# Minibinder mutations against a Jiangella DNA glycosylase

The target is a DNA-3-methyladenine glycosylase 2 family protein from Jiangella.

Target sequence: MRPNLERIPGGGDALAEQVLRDLPAVVDDAALARLGRPAVLALGRYSARLVVVALRTRSARLLRDALTAAAVSEQLGMVDPRDTMVGLAPHLHVARELGLDAPRLFAEVAGRLPAGDVATLLRTFGARTDVRLPGFGWRIVDTPDGPDLAPA

Starting binder: MTLQEILEEARKSKDFRKAFMTLLNVFEELLKKYRKDPGDEEVYKALVETLEVFFEVTDAQVNDFYDKRLRRQ

Predicted complex (target, then binder):
Amino acid sequence: MRPNLERIPGGGDALAEQVLRDLPAVVDDAALARLGRPAVLALGRYSARLVVVALRTRSARLLRDALTAAAVSEQLGMVDPRDTMVGLAPHLHVARELGLDAPRLFAEVAGRLPAGDVATLLRTFGARTDVRLPGFGWRIVDTPDGPDLAPA
Amino acid sequence: MTLQEILEEARKSKDFRKAFMTLLNVFEELLKKYRKDPGDEEVYKALVETLEVFFEVTDAQVNDFYDKRLRRQ
Repeated sequence: MRPNLERIPGGGDALAEQVLRDLPAVVDDAALARLGRPAVLALGRYSARLVVVALRTRSARLLRDALTAAAVSEQLGMVDPRDTMVGLAPHLHVARELGLDAPRLFAEVAGRLPAGDVATLLRTFGARTDVRLPGFGWRIVDTPDGPDLAPA
Repeated sequence: MTLQEILEEARKSKDFRKAFMTLLNVFEELLKKYRKDPGDEEVYKALVETLEVFFEVTDAQVNDFYDKRLRRQ
């Protein structure tokens, strides 16, 4: 059964939904600076729940929402991007499992963020294989099972 | 090791990068099984649980970041 977004279970889901609903079409640094630790945690929890629901329901929209939530959480600059961008790998794998245009999906989400490392990682991780991630010490490598991360 | 042992070890880890990579490997293996049989409820529940632990490790990393930031001030 496909869950209604208004009824998605889990603590903090309402906060994450409100944050995503209230985000402007293009999120700027001022909008991100107003978010704090509770919003970062809520967005991460929401993203993880939505990824598996998107997989089961085959919903591109839910996956996009999950990726957006994760990307905003990462953009807040609270964690090492190298460690946290591994957290976007499930979104990529599910996008490909659903037969979606993952490069386009990731680029759409990247286009909502300020120019910077997270937006660059989204475009690179979604689109290209065997690409060094500047400043992160990781490379995207192509494997028989899809793209993966390896030390640079 | 069983799935539950792997997940519990990741929950307790202070090496967040290692924990994330372990959880990603588990997720990828479960997704392969899911692809073969999307109706397998045990695999789906394992996928959900694996990502919930991924998420708990993310929470731990975020809280560690904020705690260190406060101490530096």

All structures and mutation effects here are inferred from computer predictions rather than measured.

1. The starting binder is the first template, the best design so far. Its Leu51 packs against target Val51, Val52 and Pro90, so what does Leu51Lys do? Predicted binding is essentially unchanged, and the template stays. Lysine keeps those contacts, probably through its long carbon chain, and adds target Ala48. Binder Phe55 loses Ala48, and binder Asp59 loses its salt bridge to target Arg45.

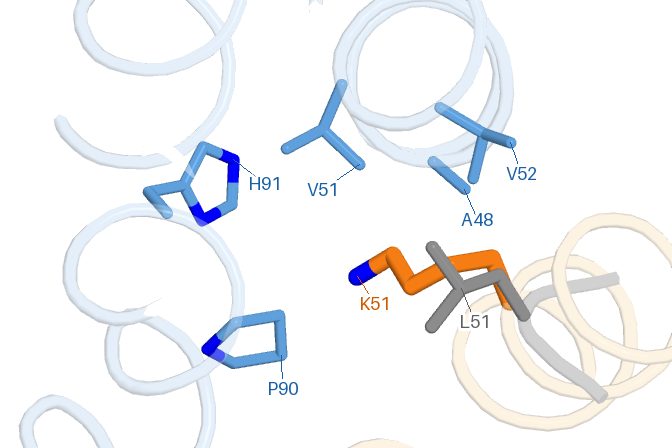
Leu51Lys, with the old side chain gray, the new one orange, and target Ala48, Val51, Val52 and Pro90 blue. Here and below, any dashes link polar atoms that lie close in one sampled model; the text follows the consensus of the predictions, so the two can differ.

2. Binder Leu24 lies against target Val86, Ala89 and Pro90. How does Leu24Phe fare? Predicted binding is weaker. The ring keeps Ala89 and reaches target His93 but gives up Val86 and Pro90, suggesting that it fits this hydrophobic patch less well than leucine.

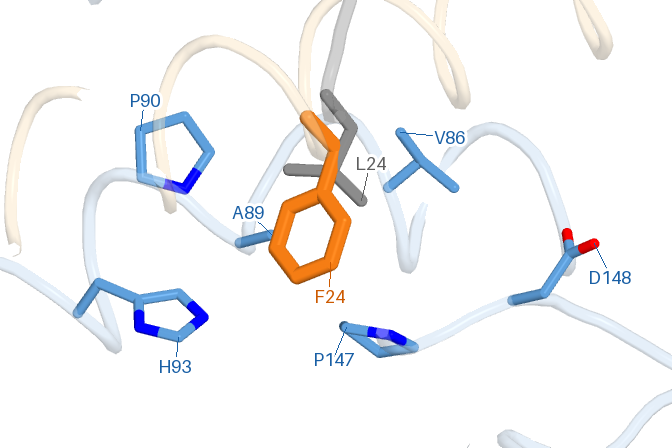
Leu24Phe beside target Val86, Ala89, Pro90 and His93.

3. What comes of Lys32Asn, at a binder position with no lasting target contact? Predicted binding stays about level, and lysine is retained. Asparagine makes no steady contact either, which probably explains the indifference.

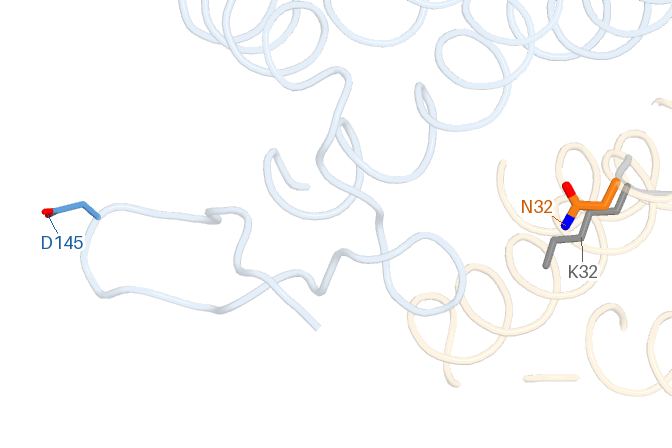
Lys32Asn with target Asp145.

4. Glu28, in the binder's second helix, rests on target His93. Does Glu28Leu matter? It is expected to help, and this design becomes the template. Leucine also touches His93, and may cover its ring without the cost of partly burying a charge. The gain comes despite binder Tyr44 losing a hydrogen bond to the target's Val52 backbone.

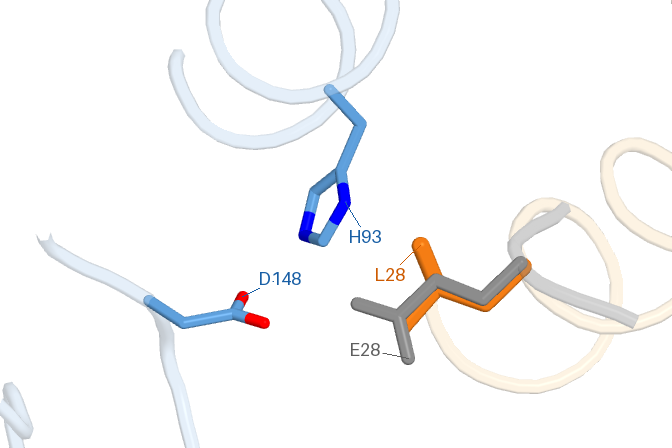
Glu28Leu near target His93 and Asp148.

5. Phe54, in the binder's third helix, covers target Val86 and Gly87. What follows from Phe54Ile? Predicted binding is reduced. Isoleucine has no steady target contact, apparently lacking the ring's reach toward the shallow surface at glycine.

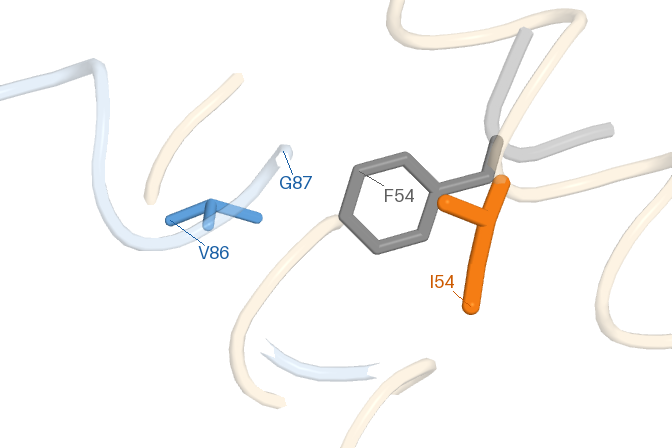
Phe54Ile with target Val86 and Gly87.

6. Binder Leu28 touches target His93, while binder Phe54 meets target Val86 and Gly87. How does Leu28Tyr/Phe54Tyr compare? The pair is expected to hurt. Both tyrosines keep the old contacts, with Tyr28 adding target Asp148 and Tyr54 hydrogen bonding to the Gly87 backbone. The added contacts do not explain the decline, and neither mutation can be blamed alone.

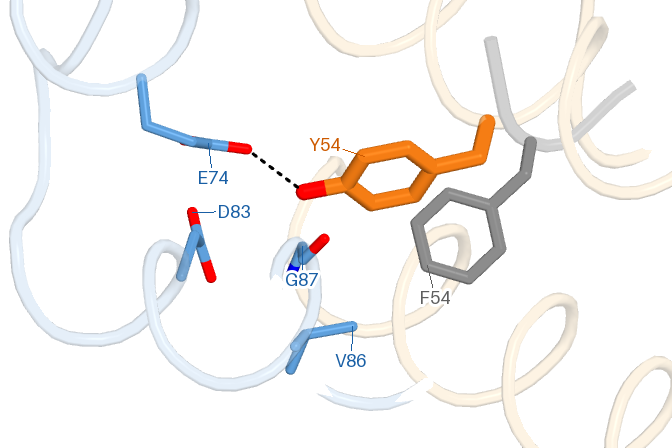
Phe54Tyr among target Glu74, Asp83, Val86 and Gly87.

7. Binder Leu47 only grazes target Val52 and Leu55. What happens with Leu47Tyr? Predicted binding is much weaker. Tyrosine does pack against Leu55, so the contacts offer no clear cause, though its bulk may disturb how the binder's helices sit.

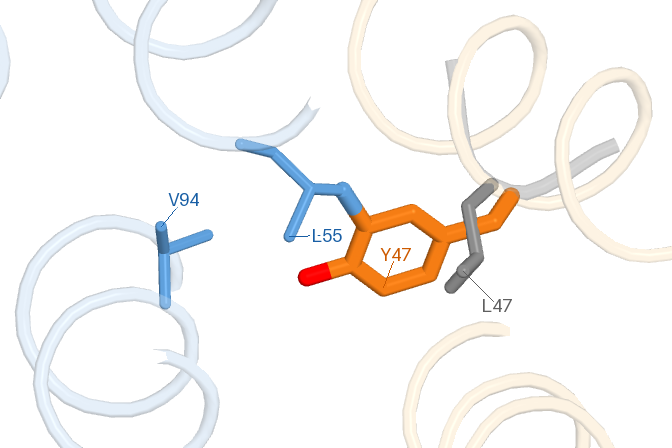
Leu47Tyr near target Leu55 and Val94, with the old binder overlaid on the new pose.

8. Binder Leu31 contacts target Leu55 and His93, and binder Tyr44 contacts target Val52 and Arg56. What is the effect of Leu31Arg/Tyr44Gln? Predicted binding falls sharply. The binder can no longer be placed reliably, leaving its contacts unknown. A charge in a nonpolar contact or the loss of an aromatic ring could each contribute.

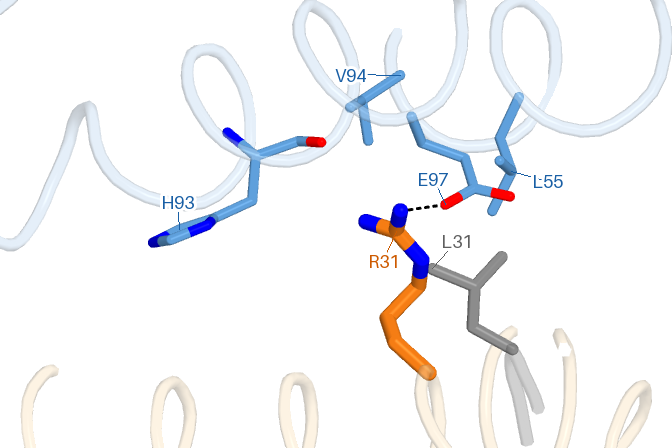
Leu31Arg with target Leu55, His93, Val94 and Glu97.

9. Binder Glu41 forms a salt bridge with target Arg56. Where does Glu41Lys leave the design? Its predicted binding is weaker. Lysine finds no steady partner, and although binder Tyr44 gains a hydrogen bond to Arg56, that seems not to replace the pairing of opposite charges.

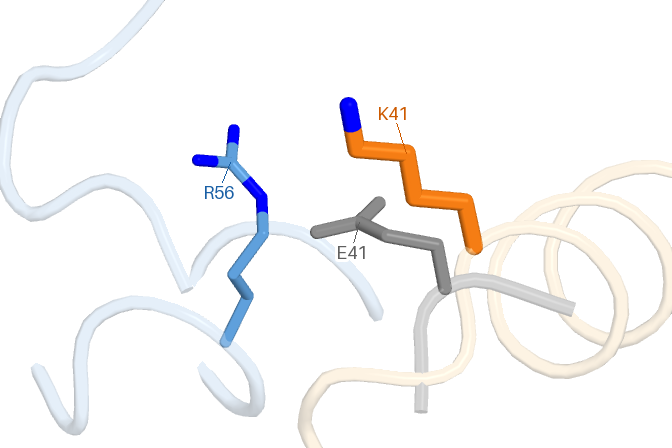
Glu41Lys beside target Arg56.

10. What about Val48Ala, where the binder's valine touches target Val52? There is little change in predicted binding, and the template keeps valine. Alanine still reaches Val52, and binder Tyr44 regains its hydrogen bond to that residue's backbone, so the extra methyl groups appear dispensable.

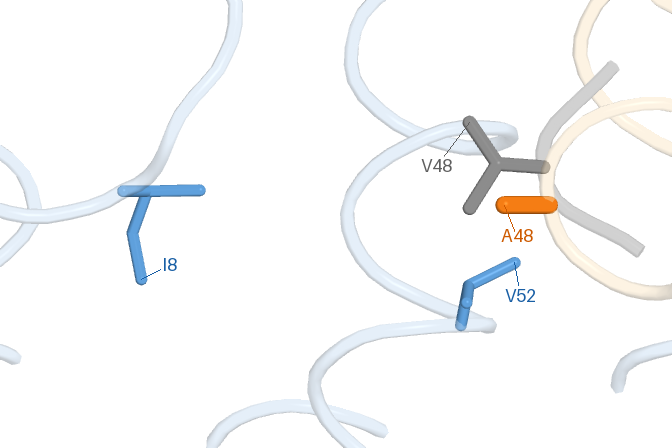
Val48Ala with target Ile8 and Val52.

11. Binder Asn25 has no consistent partner on the target. How does Asn25Phe turn out? It is expected to hurt badly. The ring meets target Leu133 and Trp138, but the binder shifts, suggesting that making room for it compromises the wider fit.

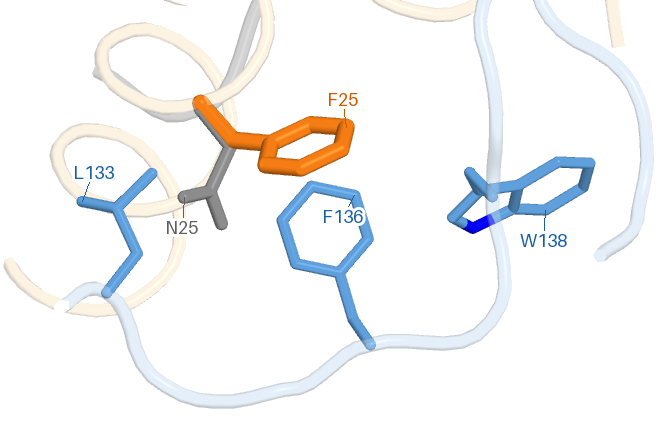
Asn25Phe near target Leu133, Phe136 and Trp138, with the old binder superimposed on the new pose.

12. Binder Gln61 touches target Val79 and hydrogen bonds to target Asp83, while binder Asn63 hydrogen bonds to target Arg37. What does Gln61Phe/Asn63Tyr bring? Predicted binding is reduced. The binder moves, with Phe61 against target Met78 and Tyr63 against Arg37. Ring packing may be a poor exchange for the lost hydrogen bonds, though each mutation's share is unknown.

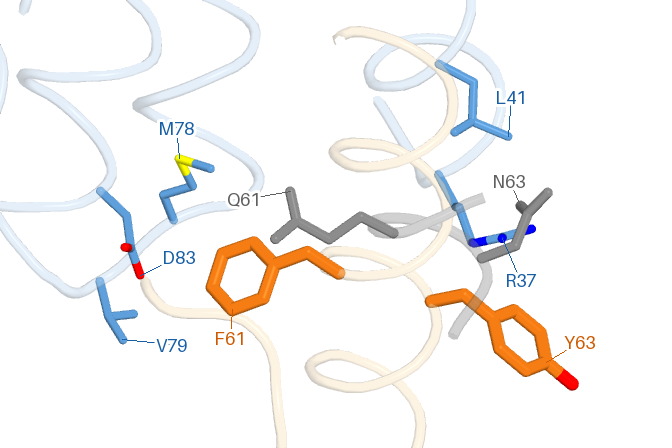
Gln61Phe/Asn63Tyr with target Arg37, Met78, Val79 and Asp83.

13. In the current template, binder Met21 leans on target Trp138. How does Met21Glu compare? Weaker binding is predicted. Glutamate touches target Pro134 instead, and its charge probably suits these nonpolar surroundings less well than methionine does.

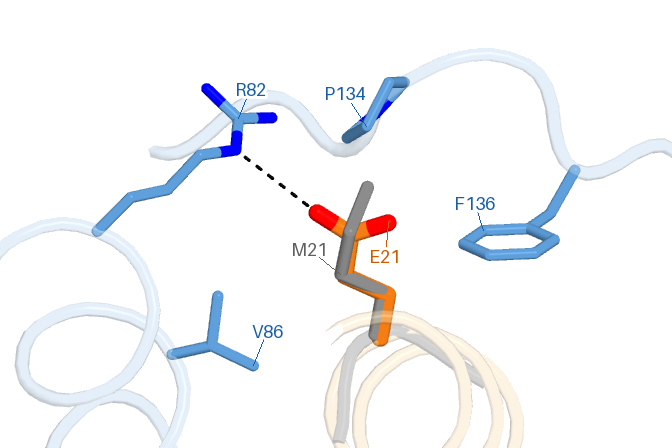
Met21Glu near target Val86, Pro134 and Phe136, with the old binder overlaid on the new pose.

14. Binder Tyr44 lies across target Val52 and Arg56. Does Tyr44Phe make a difference? It reduces predicted binding. Phenylalanine keeps both contacts, so packing does not explain the result. The hydroxyl may offer polar interactions, as Tyr44's hydrogen bonds in some other designs suggest.

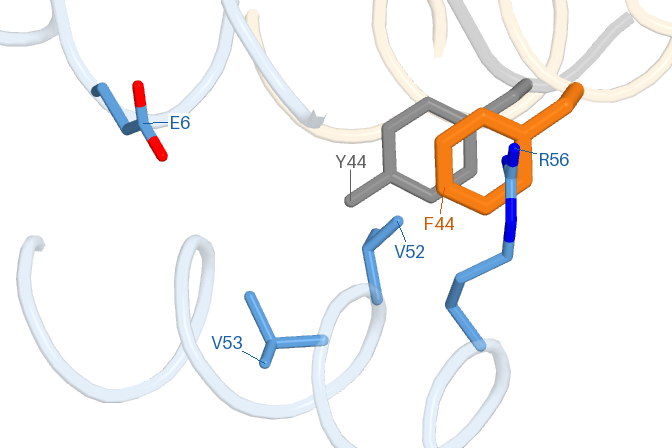
Tyr44Phe beside target Val52, Val53 and Arg56.

15. With binder Leu31 set against target Leu55 and His93, what does Leu31His do? Predicted binding is greatly reduced. Histidine touches target His93 and Glu97 but loses Leu55, and the binder shifts. This suggests a need for a hydrophobic side chain, consistent with the design containing Leu31Arg.

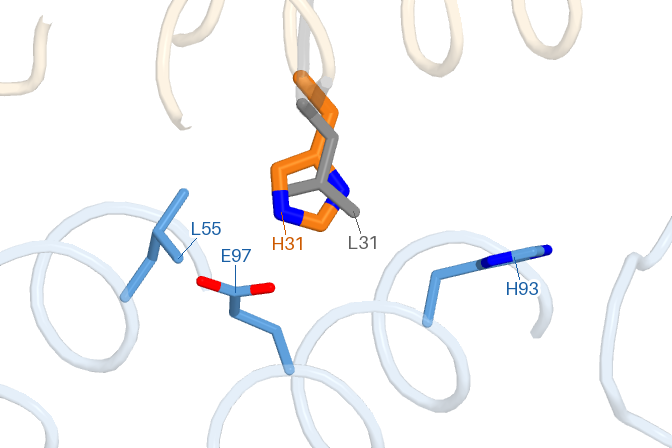
Leu31His with target Leu55, His93 and Glu97.

16. Binder Phe20 sits against target Asp83 and Val86. What results from Phe20Arg? Predicted binding is stronger, making this design the template. The binder repositions, and arginine forms a salt bridge with target Glu74 and a hydrogen bond to the Asp83 backbone. A long, positive side chain likely suits this acidic area better than a ring. Binder Tyr44 also recovers its hydrogen bond to the target's Val52 backbone.

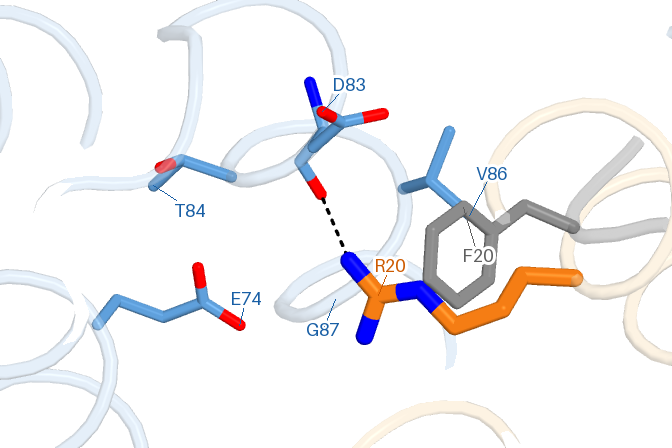
Phe20Arg among target Glu74, Asp83 and Val86.

17. Binder Leu51 meets target Val51, Val52 and Pro90, and binder Phe55 meets target Gly44, Arg45 and Ala48. How does Leu51Met/Phe55Ala fare? Predicted binding is improved, and both mutations are kept. Met51 adds Ala48 to leucine's contacts, Ala55 retains only Arg45, and binder Asp59 gains packing against Arg45. Target Val52 loses its contact with binder Val48 and its hydrogen bond with binder Tyr44. Flexible methionine may use space the ring vacates, but neither mutation can be credited alone.

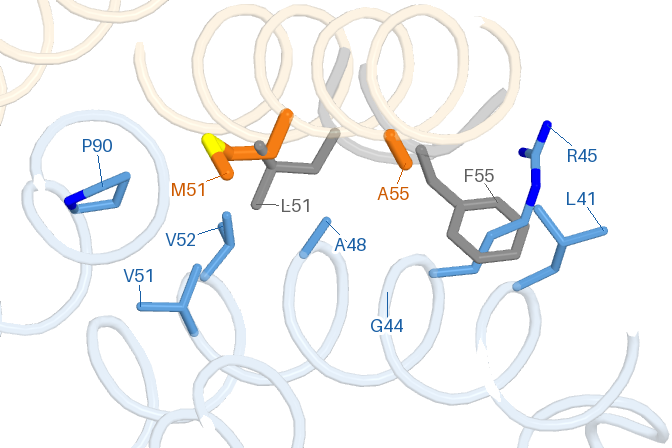
Leu51Met/Phe55Ala with target Arg45, Ala48, Val51, Val52 and Pro90.

The best design overall carries Phe20Arg/Glu28Leu/Leu51Met/Phe55Ala. Its predicted binding is far stronger than the starting binder's, and its interface is modelled with confidence.

Final binder: MTLQEILEEARKSKDFRKARMTLLNVFLELLKKYRKDPGDEEVYKALVETMEVFAEVTDAQVNDFYDKRLRRQ

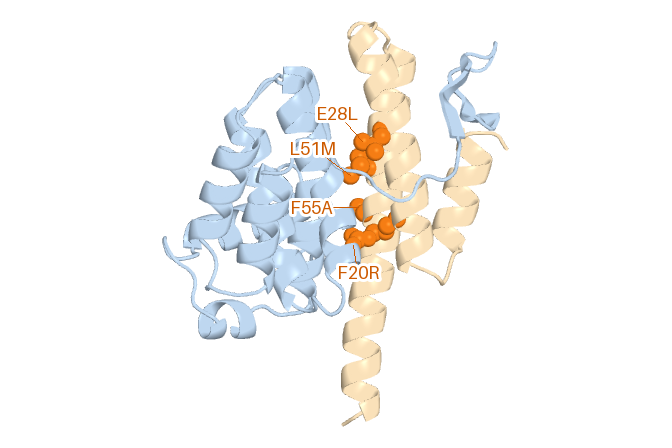
The final complex, with the target pale blue, the binder pale orange and the side chains that differ from the start as orange spheres.

The predictions favor a hydrophobic center on the binder's second and third helices. Leucines at binder positions 24, 28 and 31 cover target Ala89, Pro90, His93 and Leu55. Binder Phe54 supplies a ring for target Val86 and Gly87, while binder Tyr44, hydroxyl included, suits target Val52 and Arg56. Binder Met51 and Ala55 are favored as a pair, one long and flexible, the other small.

Around that center, the predictions favor complementary charges: binder Arg20 with target Glu74, and binder Glu41 with target Arg56. Polar side chains at binder positions 61 and 63 are preferred to a pair of aromatic rings. Binder positions 32 and 48 tolerate the substitutions tried.

The binder changes expected to hurt most are large rings at 25 or 47 and a polar replacement at 31. The predictions also disfavor phenylalanine at 24, a negative charge at 21, a positive charge at 41 and a shorter side chain at 54. Extra contacts alone do not ensure stronger predicted binding.